Side-chain changes in a nanobody designed against a CopG family protein

The target was a bacterial ribbon-helix-helix protein of the CopG family.

Target sequence: MNTVSVRLSAEELKKIRALSKQEGKGKSTVVRELIREGFIYKSLQAYREGRRSIGTLAQDLGISISATIDLLANFGIEAPVTYDDYLESVETLQRLK

Starting nanobody, numbered sequentially along the chain: QVQLQESGGGLVQAGGSLRLSCAASGRISSILVSGWYRQAPGKERELVATIFSFGGTNYADSVRGRFTIARDNAKNTVYLQMNSLNPEDTAVYYCNAFIFEEGSDPLNSYWGQGTQVTVSS

A model of the two together, with the target as the first chain:
Amino acid sequence: MNTVSVRLSAEELKKIRALSKQEGKGKSTVVRELIREGFIYKSLQAYREGRRSIGTLAQDLGISISATIDLLANFGIEAPVTYDDYLESVETLQRLK
Amino acid sequence: QVQLQESGGGLVQAGGSLRLSCAASGRISSILVSGWYRQAPGKERELVATIFSFGGTNYADSVRGRFTIARDNAKNTVYLQMNSLNPEDTAVYYCNAFIFEEGSDPLNSYWGQGTQVTVSS
């Protein structure tokens, strides 16, 4: 674990304290949770805007292709292929080599 | 290890109501998003309702206005209130959640084993 220092506004700190009390978690834990969720949302945005492939998204998130398709469905983002379509494509490419 | 357990399924008459629960147990740091899916015999699994960590919700058109998804973060439990049920709602209902586990905080996907909902005419 590494340390990074940031300056927070009074309003940002107020929100962190409120979440800390509401969830019964330390302030540093709340901050780390907000950061990791923010990374997820930015990655999904990049995918929706065509800046990431399904494979790159899965790698960025650290989960399987199958789980990534499920995650996109939960967010109402249509995947361009199903998991079965993905497996079929991989098998076809392996045959062409 | 995280586990999801559904409950609340059963047999109900058309026009009736049921409340499904999905309790998450294990080493949980936070839940990013949870959803309810259903699968009727011979049909593909479909998304029914979703609830996000920030509180937003989404619903399939077929259930909008009749079903309500809600959560209790203290209990790591997600609920699906199903009102005005009709026979077309008959299916096995599954919960899914994307969960950050305590420790290294990896995101993982979990599914419950399903609960049967049967709506008789």

All structures and binding outcomes described here came from computation, not from experiment.

The first mutant, N58R, was predicted to bind better than the starting design and became the baseline. In the binder's CDR2, Asn58 had made no lasting contact, whereas Arg58 hydrogen-bonded to the backbone of target Ala73 and Asn74 and lay against Phe75. The longer side chain probably helped by reaching the end of a target helix, where backbone carbonyls are often free to accept hydrogen bonds.

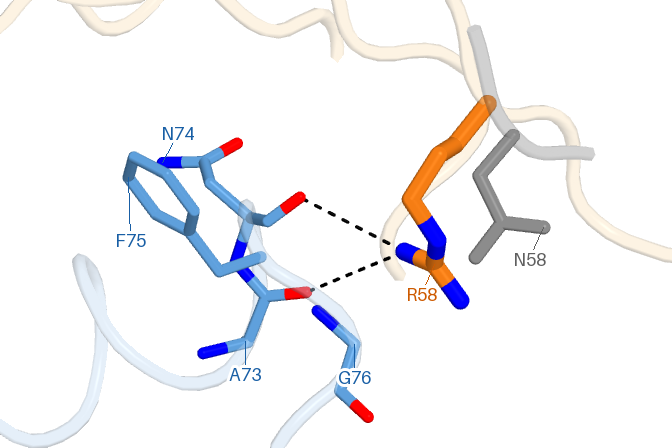
N58R, with the old side chain in gray, the new one in orange, and target Ala73, Asn74, Phe75 and Gly76 in blue. Dashes in these pictures mark polar contacts in a single prediction; the text counts only contacts that most of the models share.

With S53Q+F54I, predicted affinity fell, and the baseline stood. In CDR2, Ser53 had hydrogen-bonded to target Glu37, and Phe54 had rested on target Tyr41. Gln53 only grazed the target, and Ile54 made no consistent contact. Glutamine can also donate a hydrogen bond, but it may have been too long for the geometry that suited serine.

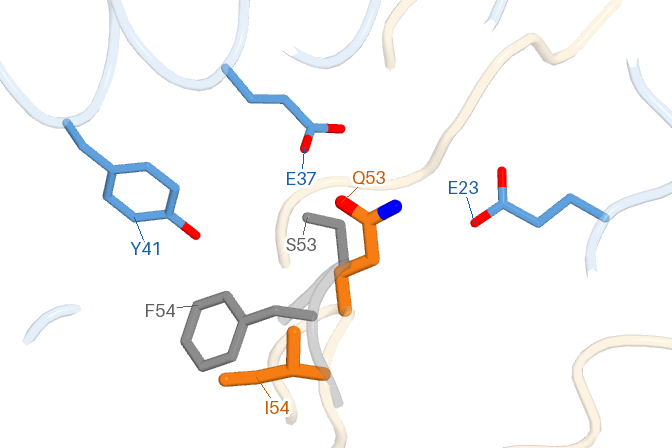
S53Q+F54I with target Glu23, Glu37 and Tyr41.

S109A left predicted affinity essentially unchanged and was not adopted. Serine and alanine at this CDR3 position both just brushed target Ala67, so the hydroxyl appeared to contribute little.

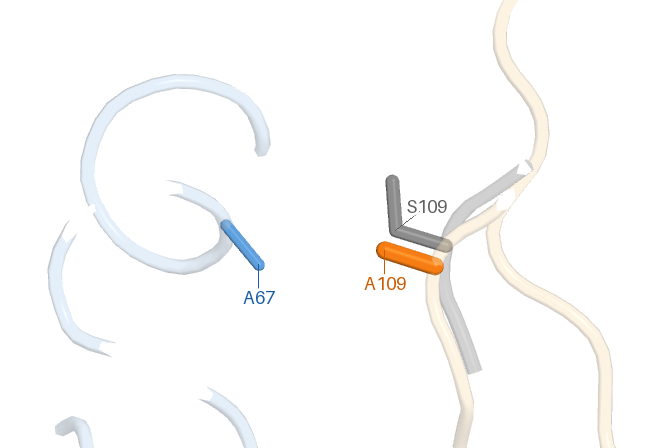
S109A beside target Ala67.

F52Y+I99L+P106N+S109A was superior by the score, and all four mutations entered the baseline. In CDR2, Tyr52 preserved the ring's packing against target Asn74 and Phe75 and added a hydrogen bond to the Asn74 backbone. CDR3 positions 99 and 106 had no regular partner before or after, and position 109 stayed marginal. Elsewhere, binder Trp111 gained a hydrogen bond to target Asp70 and binder Leu107 met target Ile40, while binder Arg58 left target Phe75. The added hydroxyl was a plausible source of the gain, but it was not tested alone.

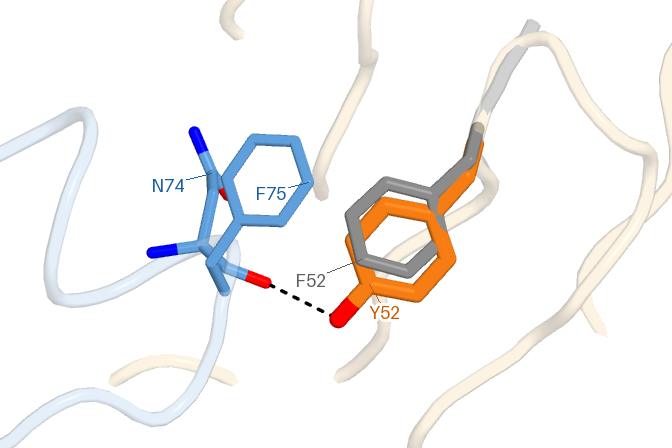
F52Y with target Asn74 and Phe75.

Predicted affinity fell sharply with V33A+F100Y. In CDR1, Val33 had touched target Asn74 and Phe75, but the smaller alanine reached only Phe75. In CDR3, Tyr100 kept the phenylalanine's contact with target Arg36 and lost that with Ile40. The binder's framework Tyr37 also let go of target Asn74. Looser packing at either mutated site could have accounted for the decline.

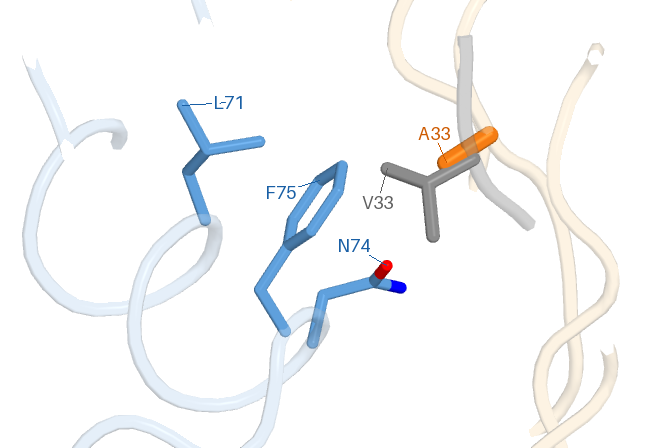
V33A with target Leu71, Asn74 and Phe75.

The mutant Y52R+F100Y was predicted to bind worse than the baseline. Binder Arg52 still lay against target Phe75 but gave up the tyrosine's packing and backbone hydrogen bond at Asn74, and binder Tyr100 again missed target Ile40. A flexible, charged chain was probably a poor substitute for a flat ring, although the two mutations could not be separated.

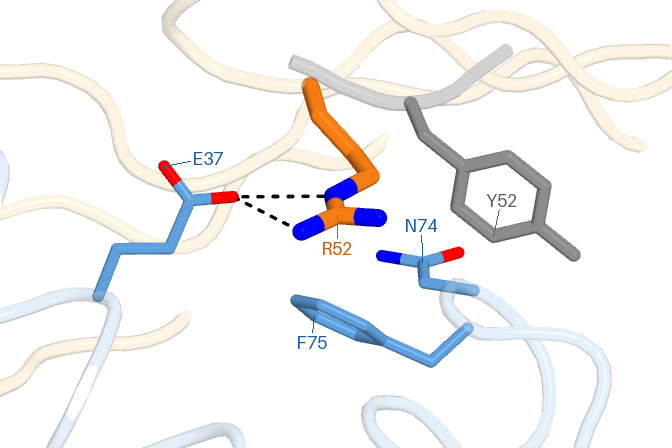
Y52R with target Glu37, Asn74 and Phe75.

S30D+R58F was about level with the baseline by the score and was not kept. In CDR1, Asp30 replaced the serine's hydrogen bond to target Arg36 with a salt bridge, but it also sat near the negatively charged target Glu33 and Glu37, so attraction and repulsion may have cancelled. Binder Arg58 had by now settled against target Gly76, and Phe58 lost that contact. Arginine therefore seemed dispensable, at least in this combination.

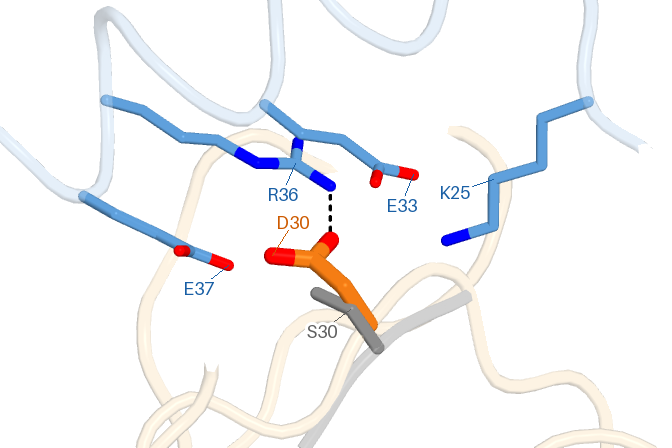
S30D among target Lys25, Glu33, Arg36 and Glu37.

R58Q+F98L was far inferior by the score. In CDR3, Phe98 had spread across target Ile63, Ala67, Asp70 and Leu71, whereas leucine covered only the latter two. Binder Gln58 lost the contact with target Gly76. Because the preceding mutant had tolerated that loss, the reduced coverage at position 98 was the likelier cause.

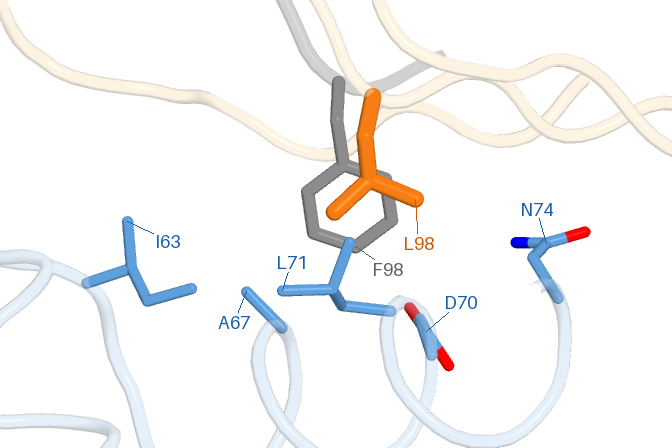
F98L with target Ile63, Ala67, Asp70 and Leu71.

V33W+Y52H+F98R+S104Y was predicted to bind much worse, and the nanobody could not be placed reliably on the target. Binder Ser104 in CDR3 had only skimmed target Arg36, but the other three positions had all packed along the target helix running from Ala67 to Phe75. Extra bulk at position 33 and a charge at position 98 may each have disrupted that largely nonpolar fit.

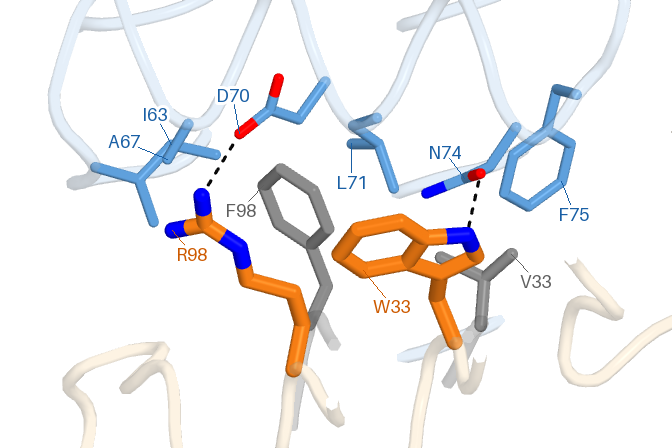
F98R and V33W with target Ala67, Asp70, Leu71, Asn74 and Phe75.

For F98E+F100Y, predicted affinity dropped steeply, and no dependable model of the complex emerged. The binder's two phenylalanines had covered nonpolar target side chains, including Leu71 and Ile40. Glutamate at position 98 would be expected to pay for burying its charge and to repel target Asp70, though no new contacts were available to confirm this.

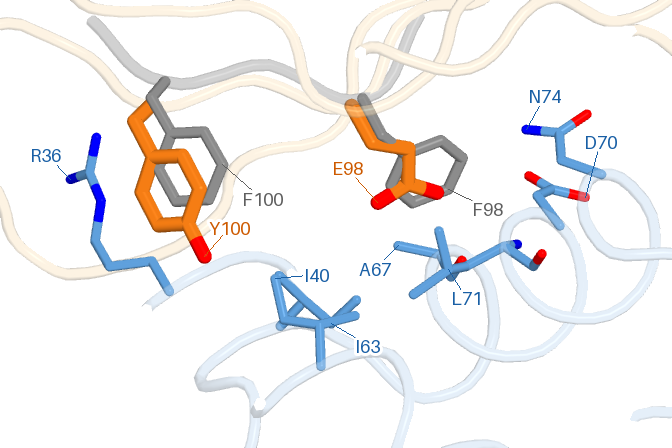
F98E+F100Y with target Arg36, Ile40, Ala67, Asp70 and Leu71.

L32K+V33L+S53A+F98M brought a large fall in predicted affinity and left the binding geometry uncertain. In CDR1, Leu32 had nestled against target Glu37, Ile40 and Tyr41. Lysine put a charge at that packed position, alanine removed the hydroxyl that had bonded to target Glu37, and the other mutations reshaped two hydrophobic contacts. No single change could be blamed.

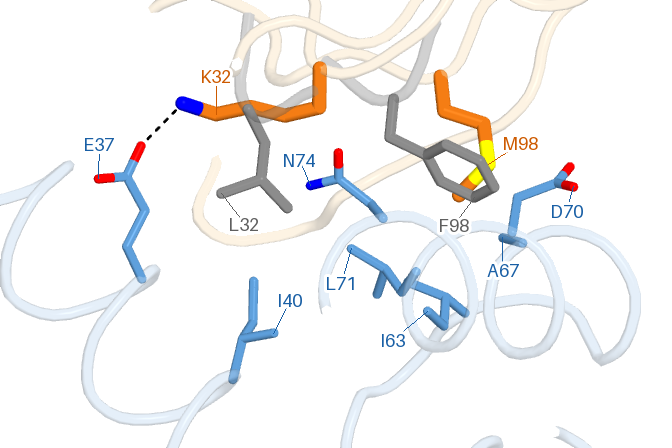
F98M and L32K with target Glu37, Ile40, Ala67, Asp70 and Leu71.

By the score, S30D+F98L+F100S+S104G was greatly inferior to the baseline. Its position on the target was too uncertain for contacts to be read. The mutant lacked both CDR3 rings, Phe98 and Phe100, and losing so much hydrophobic surface probably mattered more than exchanging the binder's two serines near target Arg36.

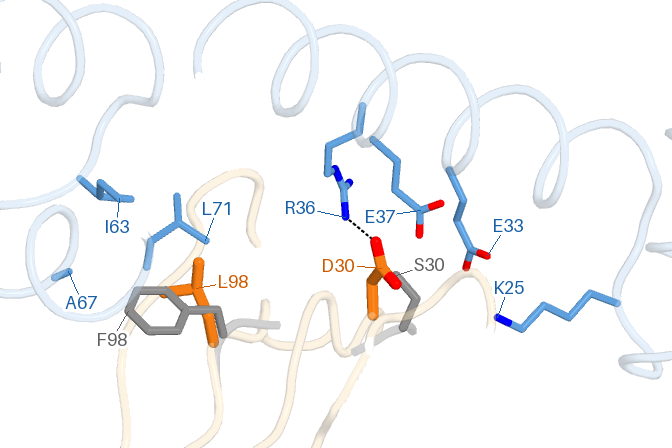
F98L and S30D with target Glu33, Arg36, Glu37, Ala67 and Leu71.

The single mutant V33W was predicted to bind far worse. Tryptophan retained the valine's contacts with target Asn74 and Phe75 and reached Ile40 and Leu71 as well, while binder Trp111 lost its hydrogen bond to target Asp70. These contacts did not readily explain so large a penalty. The bulky indole may have crowded the middle of the interface, touching more of the target while fitting it less well.

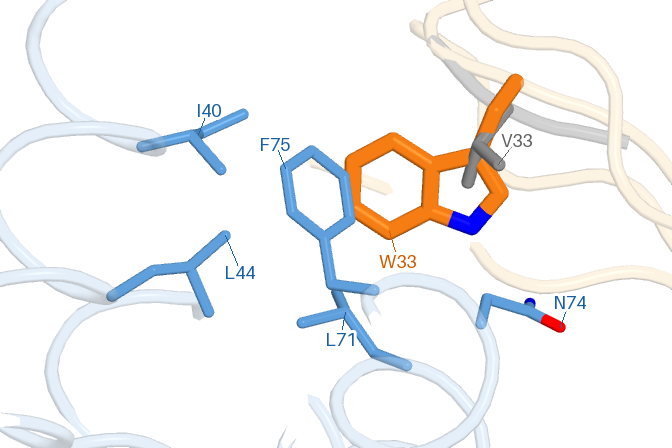
V33W among target Ile40, Leu44, Leu71, Asn74 and Phe75.

With Y52E+F98E, predicted affinity fell a long way, and the modelling gave no trustworthy complex. Binder Tyr52 and Phe98 had lain along the same target helix, around Phe75 and Leu71 respectively. Carboxylates strongly prefer water and were presumably ill suited to replacing rings on that surface, especially near target Asp70.

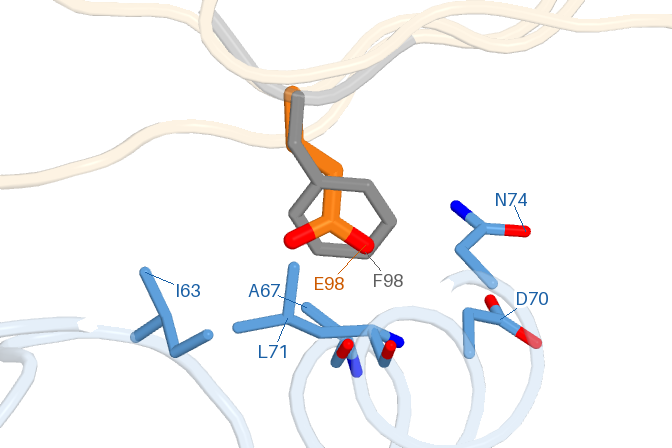
F98E with target Ile63, Ala67, Asp70 and Leu71.

Y52R+R58N was also far inferior by the score. Binder Arg52 again kept target Phe75 while losing Asn74, and binder Asn58 only brushed target Gly76. Binder Tyr37 lost its hydrogen bond to the backbone of target Asp70. Weakening two CDR2 contacts at the same helix end may have compounded the cost.

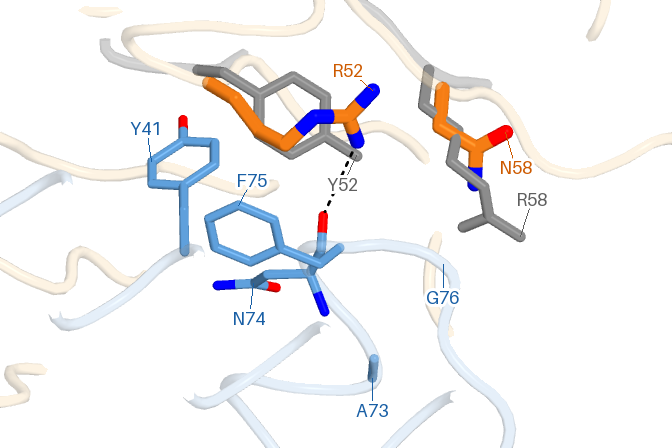
Y52R+R58N with target Ala73, Asn74, Phe75 and Gly76.

The mutant S29R+T50A+F98S+S104I was predicted to bind much worse. In CDR1, Arg29 kept the backbone hydrogen bond to target Lys25 but set a positive charge beside target Arg36, formerly a hydrogen-bond partner. In CDR2, Ala50 lost the threonine's hydrogen bond and close packing with target Asn74. Binder Ser98 scarcely reached the patch that phenylalanine had covered, and Ile104 found no stable partner. Repulsion and lost packing probably both contributed.

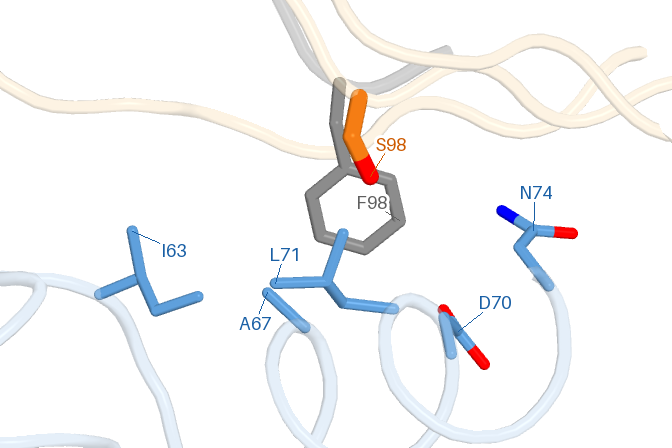
F98S with target Ile63, Ala67, Asp70, Leu71 and Asn74.

Predicted affinity rose with S34T+F54N, and both mutations joined the baseline. CDR1 position 34 made no persistent target contact as either residue, Asn54 gave up the ring's contact with target Tyr41, and binder Thr50 lost its hydrogen bond to target Asn74. The contacts thus did not explain the gain. The result did suggest that Phe54 was expendable, and that the earlier S53Q+F54I mutant may have suffered mainly from losing Ser53.

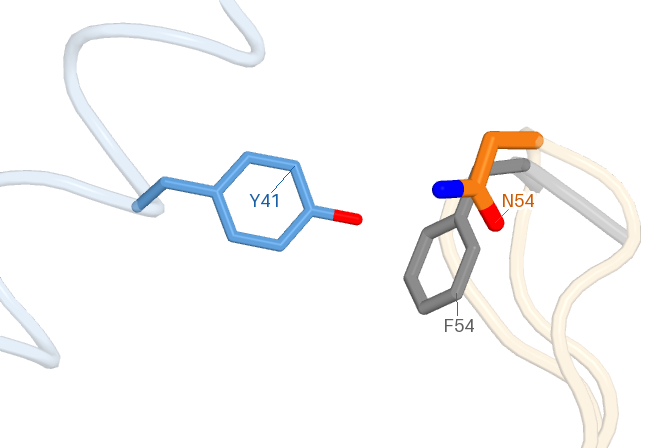
F54N with target Tyr41.

L32V+R58M+F98P+L107F was far inferior to this new baseline by the score, and its bound arrangement could not be established. Binder Leu32 had bridged target Glu37, Ile40 and Phe75, binder Leu107 had spanned target Ile40 and Ile63, and binder Arg58 had touched target Gly76. Resizing the leucines may have spoiled their fit, while proline removed the ring at position 98 and could have distorted CDR3.

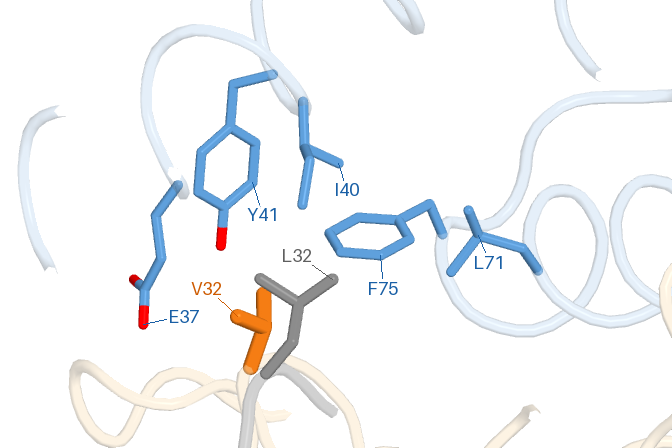
L32V, with the mutant laid onto the baseline's pose, near target Glu37, Ile40, Tyr41, Leu71 and Phe75.

F98L alone caused a steep fall in predicted affinity and was not adopted. Leucine still met target Asp70 and Leu71 but no longer reached Ala67, and a new contact between that residue and binder Ala109 did not make up the difference. This mutant isolated the importance of Phe98. Hydrophobicity alone was apparently insufficient, and the site seemed to need the breadth of the aromatic ring.

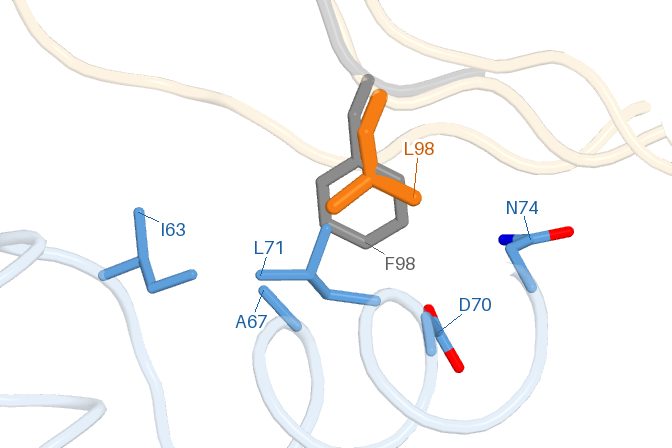
F98L beside target Ile63, Ala67, Asp70 and Leu71.

The best design overall carried S34T+F52Y+F54N+N58R+I99L+P106N+S109A. It was predicted to bind far better than the starting nanobody, and its interface was modelled with confidence.

Final sequence: QVQLQESGGGLVQAGGSLRLSCAASGRISSILVTGWYRQAPGKERELVATIYSNGGTRYADSVRGRFTIARDNAKNTVYLQMNSLNPEDTAVYYCNAFLFEEGSDNLNAYWGQGTQVTVSS

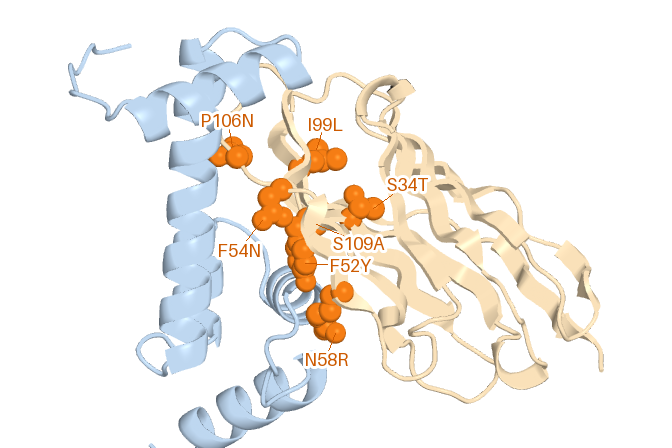
The whole final complex, with the target in pale blue, the binder in pale orange and the side chains that differ from the start as orange spheres.

Taken together, the predictions favored a binder with closely fitted hydrophobic side chains across two target helices. The clearest preference was for phenylalanine at binder position 98, over target Ala67, Asp70 and Leu71, since every mutant that replaced it fared far worse. Binder position 33 suited a compact valine against target Asn74 and Phe75. Binder Leu32, Phe100 and Leu107 surrounded target Ile40, although none of them was mutated alone.

Around this core, the predictions favored well-placed polar groups. Binder Tyr52 combined packing against target Phe75 with a hydrogen bond to the Asn74 backbone. Binder Tyr37 and Asn96 also bonded to target Asn74, and binder Trp111 to target Asp70. On the other helix, target Arg36 engaged binder Ser29, Ser30 and Asp105, while target Glu37 engaged binder Ser53. Arginine at binder position 58 helped at first but later appeared replaceable, and position 54 did not need a ring.

The changes most clearly disfavored in the binder were loss of the ring at position 98 and tryptophan at position 33. On the weaker evidence of combined mutations, the predictions also argued against alanine at 33, a charged residue at 52, replacing Ser53 or Phe100, and placing a positive charge beside target Arg36.